Tuning a minibinder to a MarR family regulator

The binder covers a largely helical surface on a MarR family winged helix-turn-helix transcriptional regulator from Paraburkholderia, where exposed aromatic side chains lie among many charged ones. Structures and outcomes alike are computed rather than measured, with every effect resting on how a modelled interface scores.

Target: MTNSTSSARQKAPPHVTGGGAGGNDEFRLNRIPGFLIRRIQQILTAMVFEETDDCEVTPVQVAVMMSVREFPGSDQKRLAEIIAIDQSTIGNVAERLEQRGVLVRKPKPGDRRYKVLELTRAGEKLLDRSEPGVWAAQEKFFACLTNAERVAFFETLQKLVRVNGDHARVAQDLPPVATRVIKRPR

Starting binder: DNPTQLTIQKMFLVPEATTAGQAKGKTPKEIKEDIGEIIKITRAAYKEGKSIEEIEALARAYLAQ

The two are predicted to dock like this:
């Protein structure tokens, strides 16, 4: 058990903690995958903003427009799930885009409690101008990876979403917490 | 075939557009316009039911101009 001794902590002495290990204790969060995922999302969002700034849109506005075009007939709730934003966020974004004449919200046929989003012709033109920046940002972000690494990364992300997606949906359908037991082999 | 496969193809076609544009001395703005055309081409061909290979050929033919 060496540092293999991972427990090199036993050398704690004093050490020097300043050694390689001690000097970066505040940054150990960078080794936790969940924090890395959030950090990567923040970086990519900033790069998308940079590449679309000349179109006077935000990254979330472009994401909403893309989802409306890709999933015609979907209501606002469904689109929020697709692009992983909350209901208040998509409502605010859709309202601002509607005020700009970029999209319209229409009552859902058969259930007027729900709204279907559609791009106007001006919205299609805005998306045609802004979407290339999204892809340019992604190309820049992934430029440090080989093609094989990109494919593996994308497939891994899809696997994690596919396997764990029920947790978000199941969180709404979960039995009471008191009856939930998690069993893991030890 | 499915949205995941088309997304993967775009991840390779966008770098090709960048490389081709740089070789022709295009500005970053012109390259971004070519990326926009690739997006339109691939989306239209996918809606028409074309195979991934056919979509790639159409995109590459555009870039070869």
């Amino acid at each position: 058990m060496t540092n293999s001794t991972s427990s090199a902590r036993q050398k704690a002495p004093p050490h020097v903690t300043g050694g390689g290990a001690g000097g970066n204790d505040e940054f150990r969060l960078n080794r936790i995958p969940g924090f890395l995922i959030r950090r990567i999302q923040q970086i990519l969002t900033a790069m998308v903003f940079e590449e679309t700034d000349d179109c006077e849109v935000t990254p979330v506005q472009v994401a909403v427009m893309m989802s409306v075009r890709e999933f015609p007939g979907s209501d606002q709730k469904r689109l929020a799930e697709i692009i992983a934003i909350d209901q208040s966020t998509i409502g605010n974004v859709a309202e601002r885009l509607e005020q700009r004449g970029v999209l319209v919200r229409k009552p859902k046929p058969g259930d007027r409690r729900y709204k279907v989003l559609e791009l106007t012709r001006a919205g299609e033109k805005l998306l045609d101008r802004s979407e290339p920046g999204v892809w340019a940002a992604q190309e820049k972000f992934f430029a440090c990876l080989t093609n094989a690494e990109r494919v593996a990364f994308f497939e891994t992300l899809q696997k994690l979403v596919r396997v764990n997606g029920d947790h978000a949906r199941v969180a709404q359908d979960l039995p009471p917490v008191a009856t939930r037991v998690i069993k893991r082999p030890r | 075939d499915n949205p995941t496969q088309l997304t993967i193809q775009k991840m390779f076609l966008v770098p090709e557009a960048t490389t081709a544009g740089q070789a022709k001395g295009k500005t970053p703005k012109e390259i971004k316009e070519d990326i926009g055309e690739i997006i339109k081409i691939t989306r239209a061909a996918y809606k028409e039911g074309k195979s991934i290979e056919e979509i790639e050929a159409l995109a590459r033919a555009y870039l070869a101009q």

The 65-residue binder meets this surface with helices 1 and 2. Each mutant is made from the reference, the best design so far, and compared with it. Mutated residues are always the binder's, and their contact partners are the target's.

Q: Pro3 in helix 1 has no steady contact, while Ile39 in helix 2 rests on the target's Glu131 and Trp135. What follows from glutamate in place of Pro3 and leucine in place of Ile39?

A: The mutant scores far above the start and becomes the reference. The pose shifts, Glu3 forms a salt bridge with Arg184, and Leu39 adds Pro132 to its contacts. The binder's Thr18 also gains a hydrogen bond to Glu139. Better seating may explain the gain, but neither mutation can be credited alone.

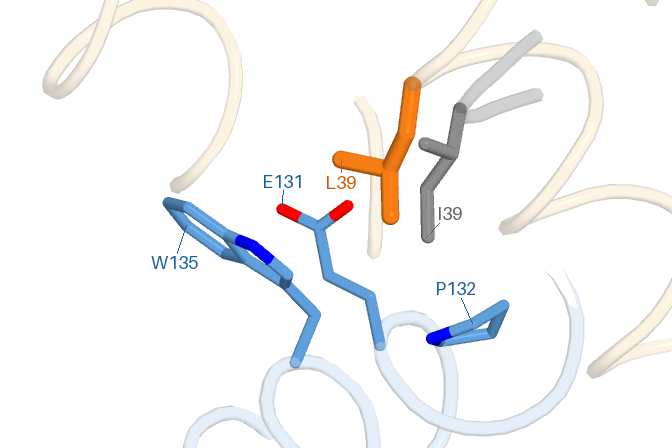
Leucine in place of Ile39 near Glu131, Pro132 and Trp135, with the old side chain gray, the new one orange and target residues blue. The close-ups each come from a single predicted structure, whose polar contacts are dashed; the text follows the consensus of the predictions, so the two can differ.

Q: Ile35 in helix 2 lies against Pro132. How does threonine in place of Ile35 fare?

A: The predicted effect is negative. Thr35 still touches Pro132, but helix 1 loses contacts with the target's Phe154 and Glu139. A smaller, polar side chain probably covers the proline ring less well.

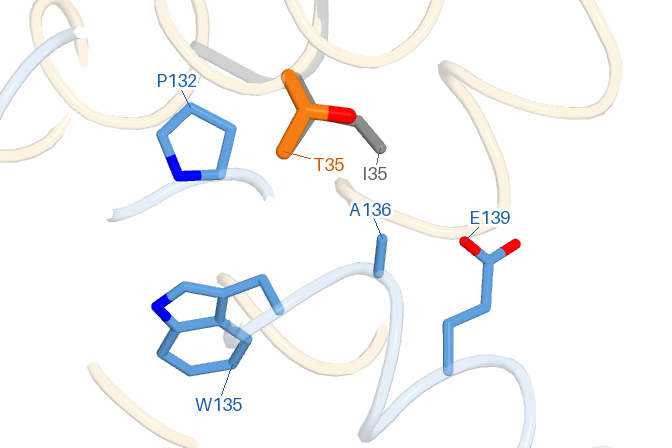
Threonine in place of Ile35, with the target's Pro132, Trp135, Ala136 and Glu139.

Q: Val14 in helix 1 touches Trp135 and Glu139. What about alanine in place of Val14?

A: It scores far below the reference. The binder can no longer be placed with confidence, which suggests that valine's two methyl groups supply packing the interface depends on.

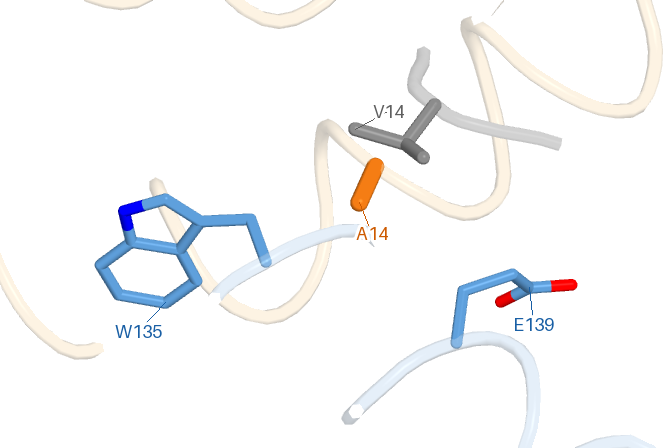
Alanine in place of Val14, beside the target's Trp135 and Glu139.

Q: Phe12 in helix 1 contacts Asn147 and Val151. What does methionine in place of Phe12 do?

A: The predicted effect is positive, and this mutant is the new reference. Met12 keeps Asn147 but leaves Val151. A flexible chain may fit here more easily than a rigid ring, though the contacts alone do not explain the gain.

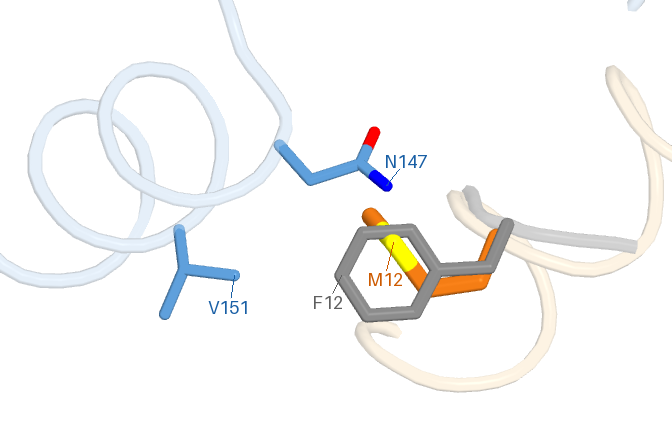
Methionine in place of Phe12, near the target's Asn147 and Val151.

Q: Thr4 in helix 1 hydrogen bonds to Gln158, and Val14 sits on Trp135 and Glu139. How do phenylalanine in place of Thr4 and isoleucine in place of Val14 compare?

A: Together they score below the reference. Phe4 meets Phe154, Glu155 and Gln158 without the hydrogen bond, Ile14 keeps valine's partners, and the binder's Met11 moves off Arg150. Either the lost bond or the added bulk could be responsible.

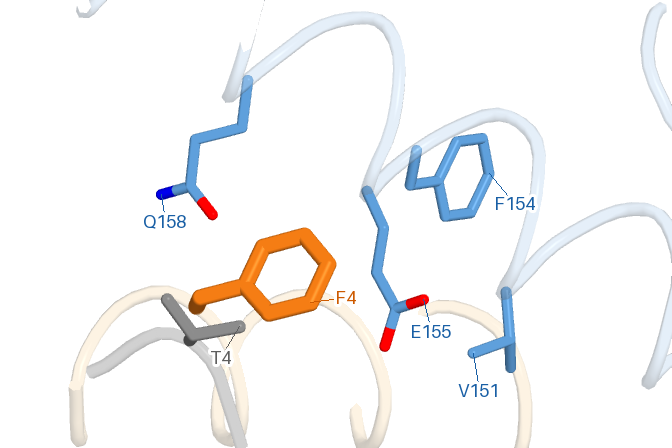
Phenylalanine in place of Thr4, with the target's Val151, Phe154, Glu155 and Gln158.

Q: Pro15 in helix 1 touches Glu139. What happens with lysine in place of Pro15?

A: This mutant scores above the reference and replaces it. Lys15 lies along Glu139 and Arg150 and hydrogen bonds to Asn147, while the binder's Thr18 loses its hydrogen bond to Glu139. Longer reach and a positive charge near the glutamate seem to outweigh repulsion from Arg150.

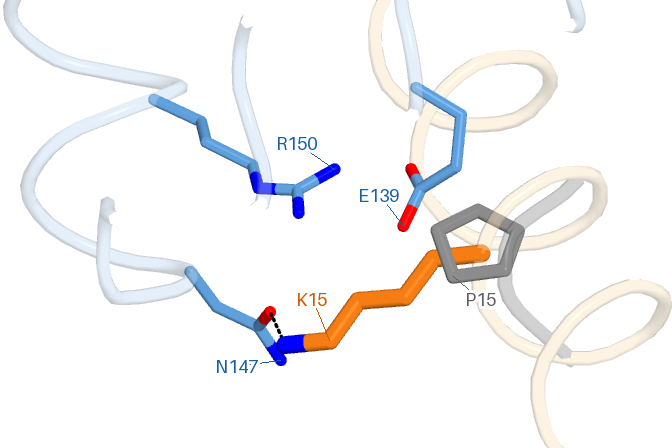
Lysine in place of Pro15, among the target's Glu139, Asn147 and Arg150.

Q: Leu39 rests against Glu131 and Trp135. What comes of glycine in place of Leu39?

A: The predicted effect is negative. Gly39 makes no lasting contact, so it presumably leaves part of the tryptophan uncovered, and glycine also tends to weaken helices.

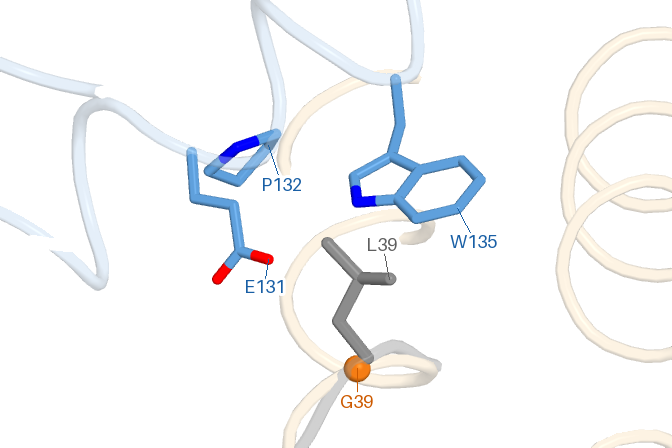
Glycine in place of Leu39, opposite the target's Glu131, Pro132 and Trp135.

Q: Lys10 in helix 1 also leans on Trp135. How does leucine in place of Lys10 score?

A: It is about level with the reference, which stays. Leu10 touches the same ring, suggesting that lysine contributes here through its hydrocarbon stem more than its charge.

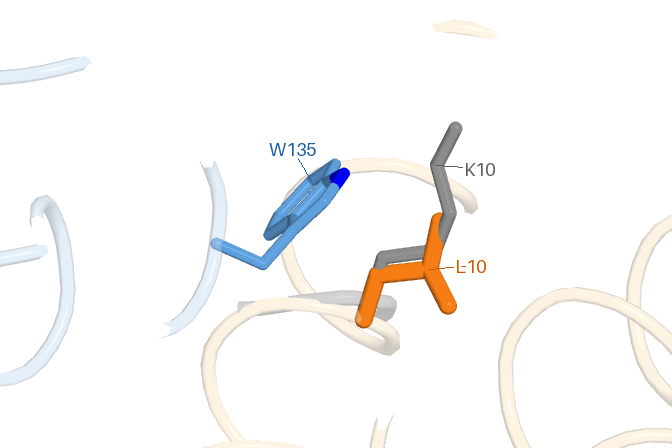
Leucine in place of Lys10, next to the target's Trp135.

Q: Arg43 in helix 2 forms salt bridges with Asp128 and Glu131, close to the positively charged Arg69. What is the effect of aspartate in place of Arg43?

A: The mutant falls below the reference. Asp43 holds no steady contact. Losing both salt bridges and facing acidic residues with another acid probably costs more than relief from Arg69 returns.

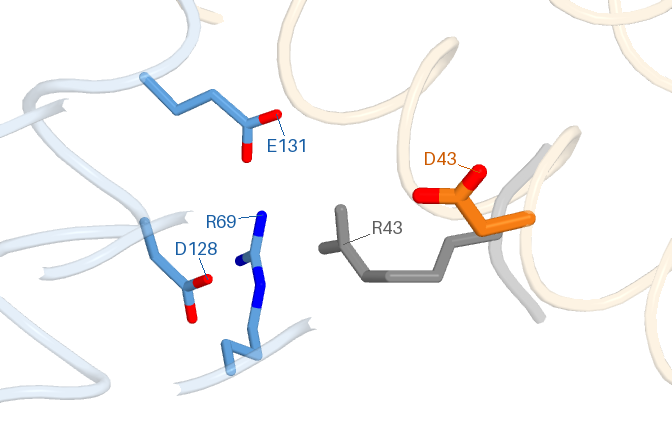
Aspartate in place of Arg43, with the target's Arg69, Asp128 and Glu131.

Q: Thr18 in helix 1 touches Glu139, and Arg43 pairs with Asp128 and Glu131. What about phenylalanine in place of Thr18 with tyrosine in place of Arg43?

A: The pair's predicted effect is negative. Phe18 reaches Ala136 as well as Glu139, but Tyr43 finds no stable partner and the binder's Lys15 slips off Arg150. The missing salt bridges are a plausible cause, as with aspartate, although Phe18 may contribute.

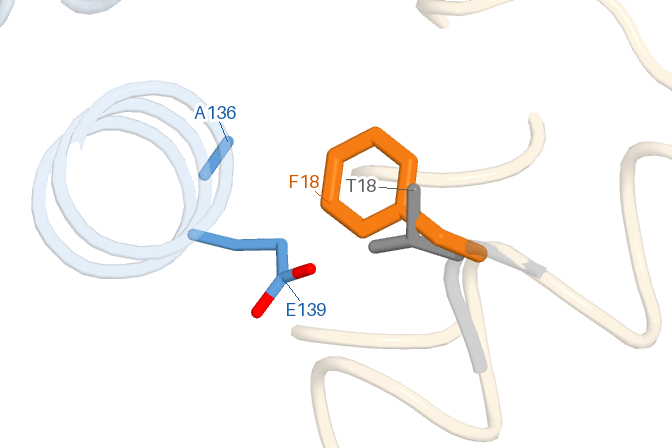
Phenylalanine in place of Thr18, near the target's Ala136 and Glu139.

Q: Met12 now touches Asn147 and Arg150, and Leu39 touches Glu131 and Trp135. How do alanine in place of Met12 and histidine in place of Leu39 fare?

A: They score far below the reference. Ala12 loses hold of the target, His39 keeps only Trp135, and the binder's Lys15 again leaves Arg150. Packing thins on both helices, which may explain the size of the drop, though the two effects cannot be separated.

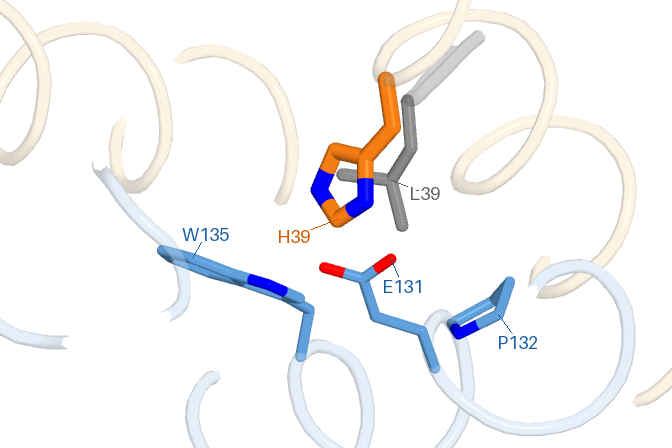
Histidine in place of Leu39, with the target's Glu131, Pro132 and Trp135.

Q: Lys15 contacts Glu139 and Arg150 and hydrogen bonds to Asn147. What does glutamine in place of Lys15 do?

A: Its predicted effect is negative. Gln15 keeps those contacts, hydrogen bond included, and avoids the repulsion from Arg150. Lysine's advantage may therefore lie in its charge, perhaps through attraction to Glu139, although no salt bridge appears.

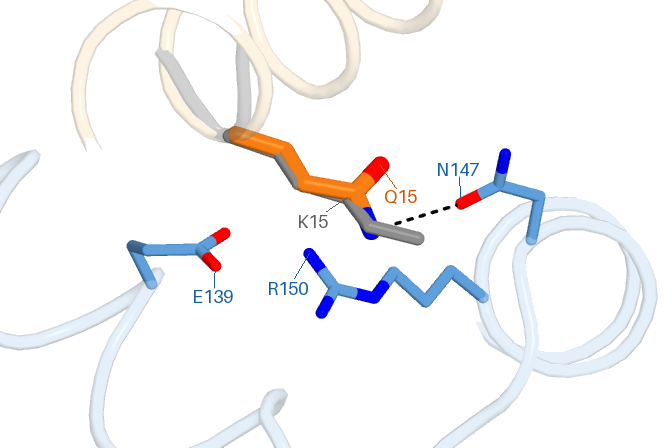
Glutamine in place of Lys15, among the target's Glu139, Asn147 and Arg150.

Q: Ile8 in helix 1 sits against Val151 and Phe154, and Thr18 against Glu139. What results from phenylalanine in place of Ile8 and arginine in place of Thr18?

A: The mutant scores below the reference. Phe8 trades Phe154 for Arg150. Arg18 forms a salt bridge with Glu139 but brings another positive charge near Arg150, and the binder's Lys15 loses its packing there. Either mutation could be the cause.

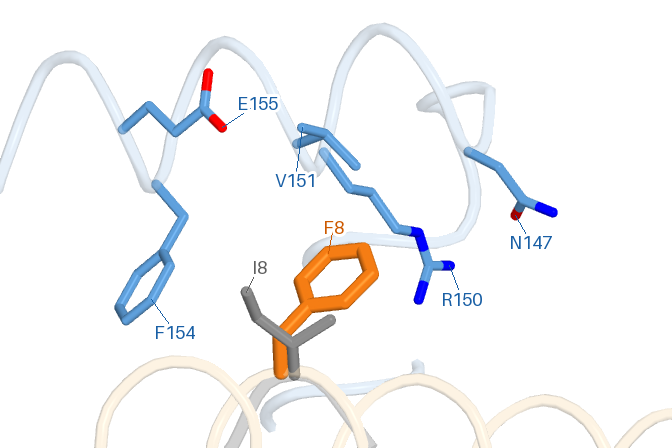
Phenylalanine in place of Ile8, with the target's Asn147, Arg150, Val151, Phe154 and Glu155.

Q: Lys32 in helix 2 touches Ala136 and holds Glu51 by a salt bridge and a hydrogen bond to its backbone. How does valine in place of Lys32 compare?

A: The predicted effect is negative. Val32 touches only Pro132, and this nonpolar contact apparently cannot replace the two links to Glu51.

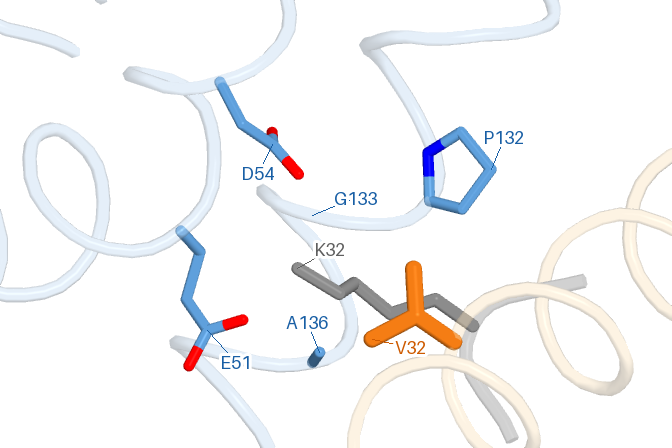
Valine in place of Lys32, with the target's Glu51, Asp54, Pro132, Gly133 and Ala136.

Q: Leu39 spans Glu131 and Trp135. What happens with lysine in place of Leu39?

A: It scores below the reference. Lys39 touches Trp135 but loses Glu131, despite their opposite charges. As the glycine mutant also suggests, this spot seems to favor nonpolar bulk.

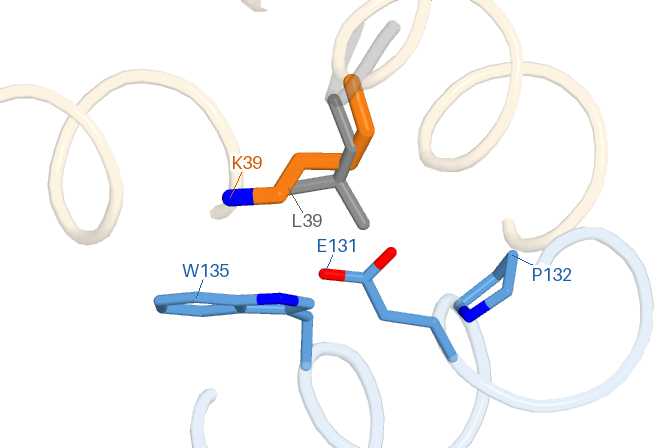
Lysine in place of Leu39, near the target's Glu131, Pro132 and Trp135.

Q: Thr4 touches Phe154 and hydrogen bonds to Gln158, while Lys10 leans on Trp135. What about histidine in place of Thr4 and tryptophan in place of Lys10?

A: The combined predicted effect is negative. His4 keeps Phe154 and hydrogen bonds to both Glu155 and Gln158, and Trp10 stays on Trp135. These contacts do not account for the decline, and neither mutation is tested alone.

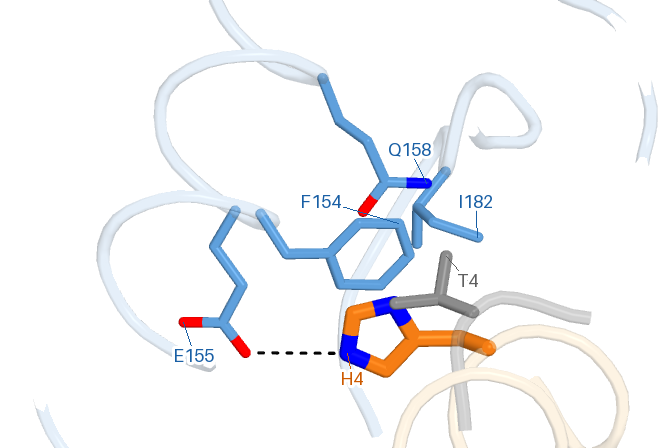
Histidine in place of Thr4, with the target's Phe154, Glu155, Gln158 and Ile182.

The best design overall carries Glu3, Met12, Lys15 and Leu39. It scores far above the start, and its interface is predicted with confidence.

Final binder: DNETQLTIQKMMLVKEATTAGQAKGKTPKEIKEDIGEILKITRAAYKEGKSIEEIEALARAYLAQ

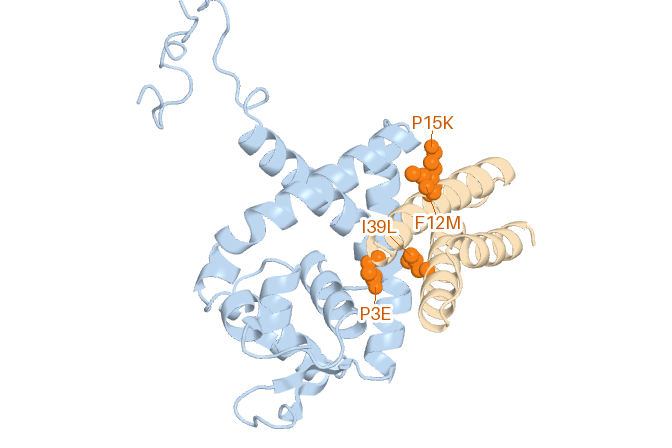
The final complex, with the target pale blue, the binder pale orange and side chains that differ from the start as orange spheres.

The predictions favor a binder that covers the target's Trp135 and Pro132 with medium-sized nonpolar side chains: Val14, Ile35 and Leu39. Position 10 accepts lysine or leucine. Around this core they favor positive charges, with Lys32 at the target's Glu51, Arg43 at Asp128 and Glu131, and Lys15 near Glu139 and Asn147. Flexible Met12 suits the target's Asn147 and Arg150, while Thr4 and Ile8 remain against its Phe154, though neither is mutated alone. Glu3 is less certain, since it ends up near the target's like-charged Glu70 without its earlier salt bridge.

The predictions argue against shrinking the core side chains, above all Val14, making position 35 or 39 polar, or removing the positive charge at 15, 32 or 43. New aromatic rings at 4, 8, 10 or 18 also look unpromising, with the caveat that each appears only alongside another mutation.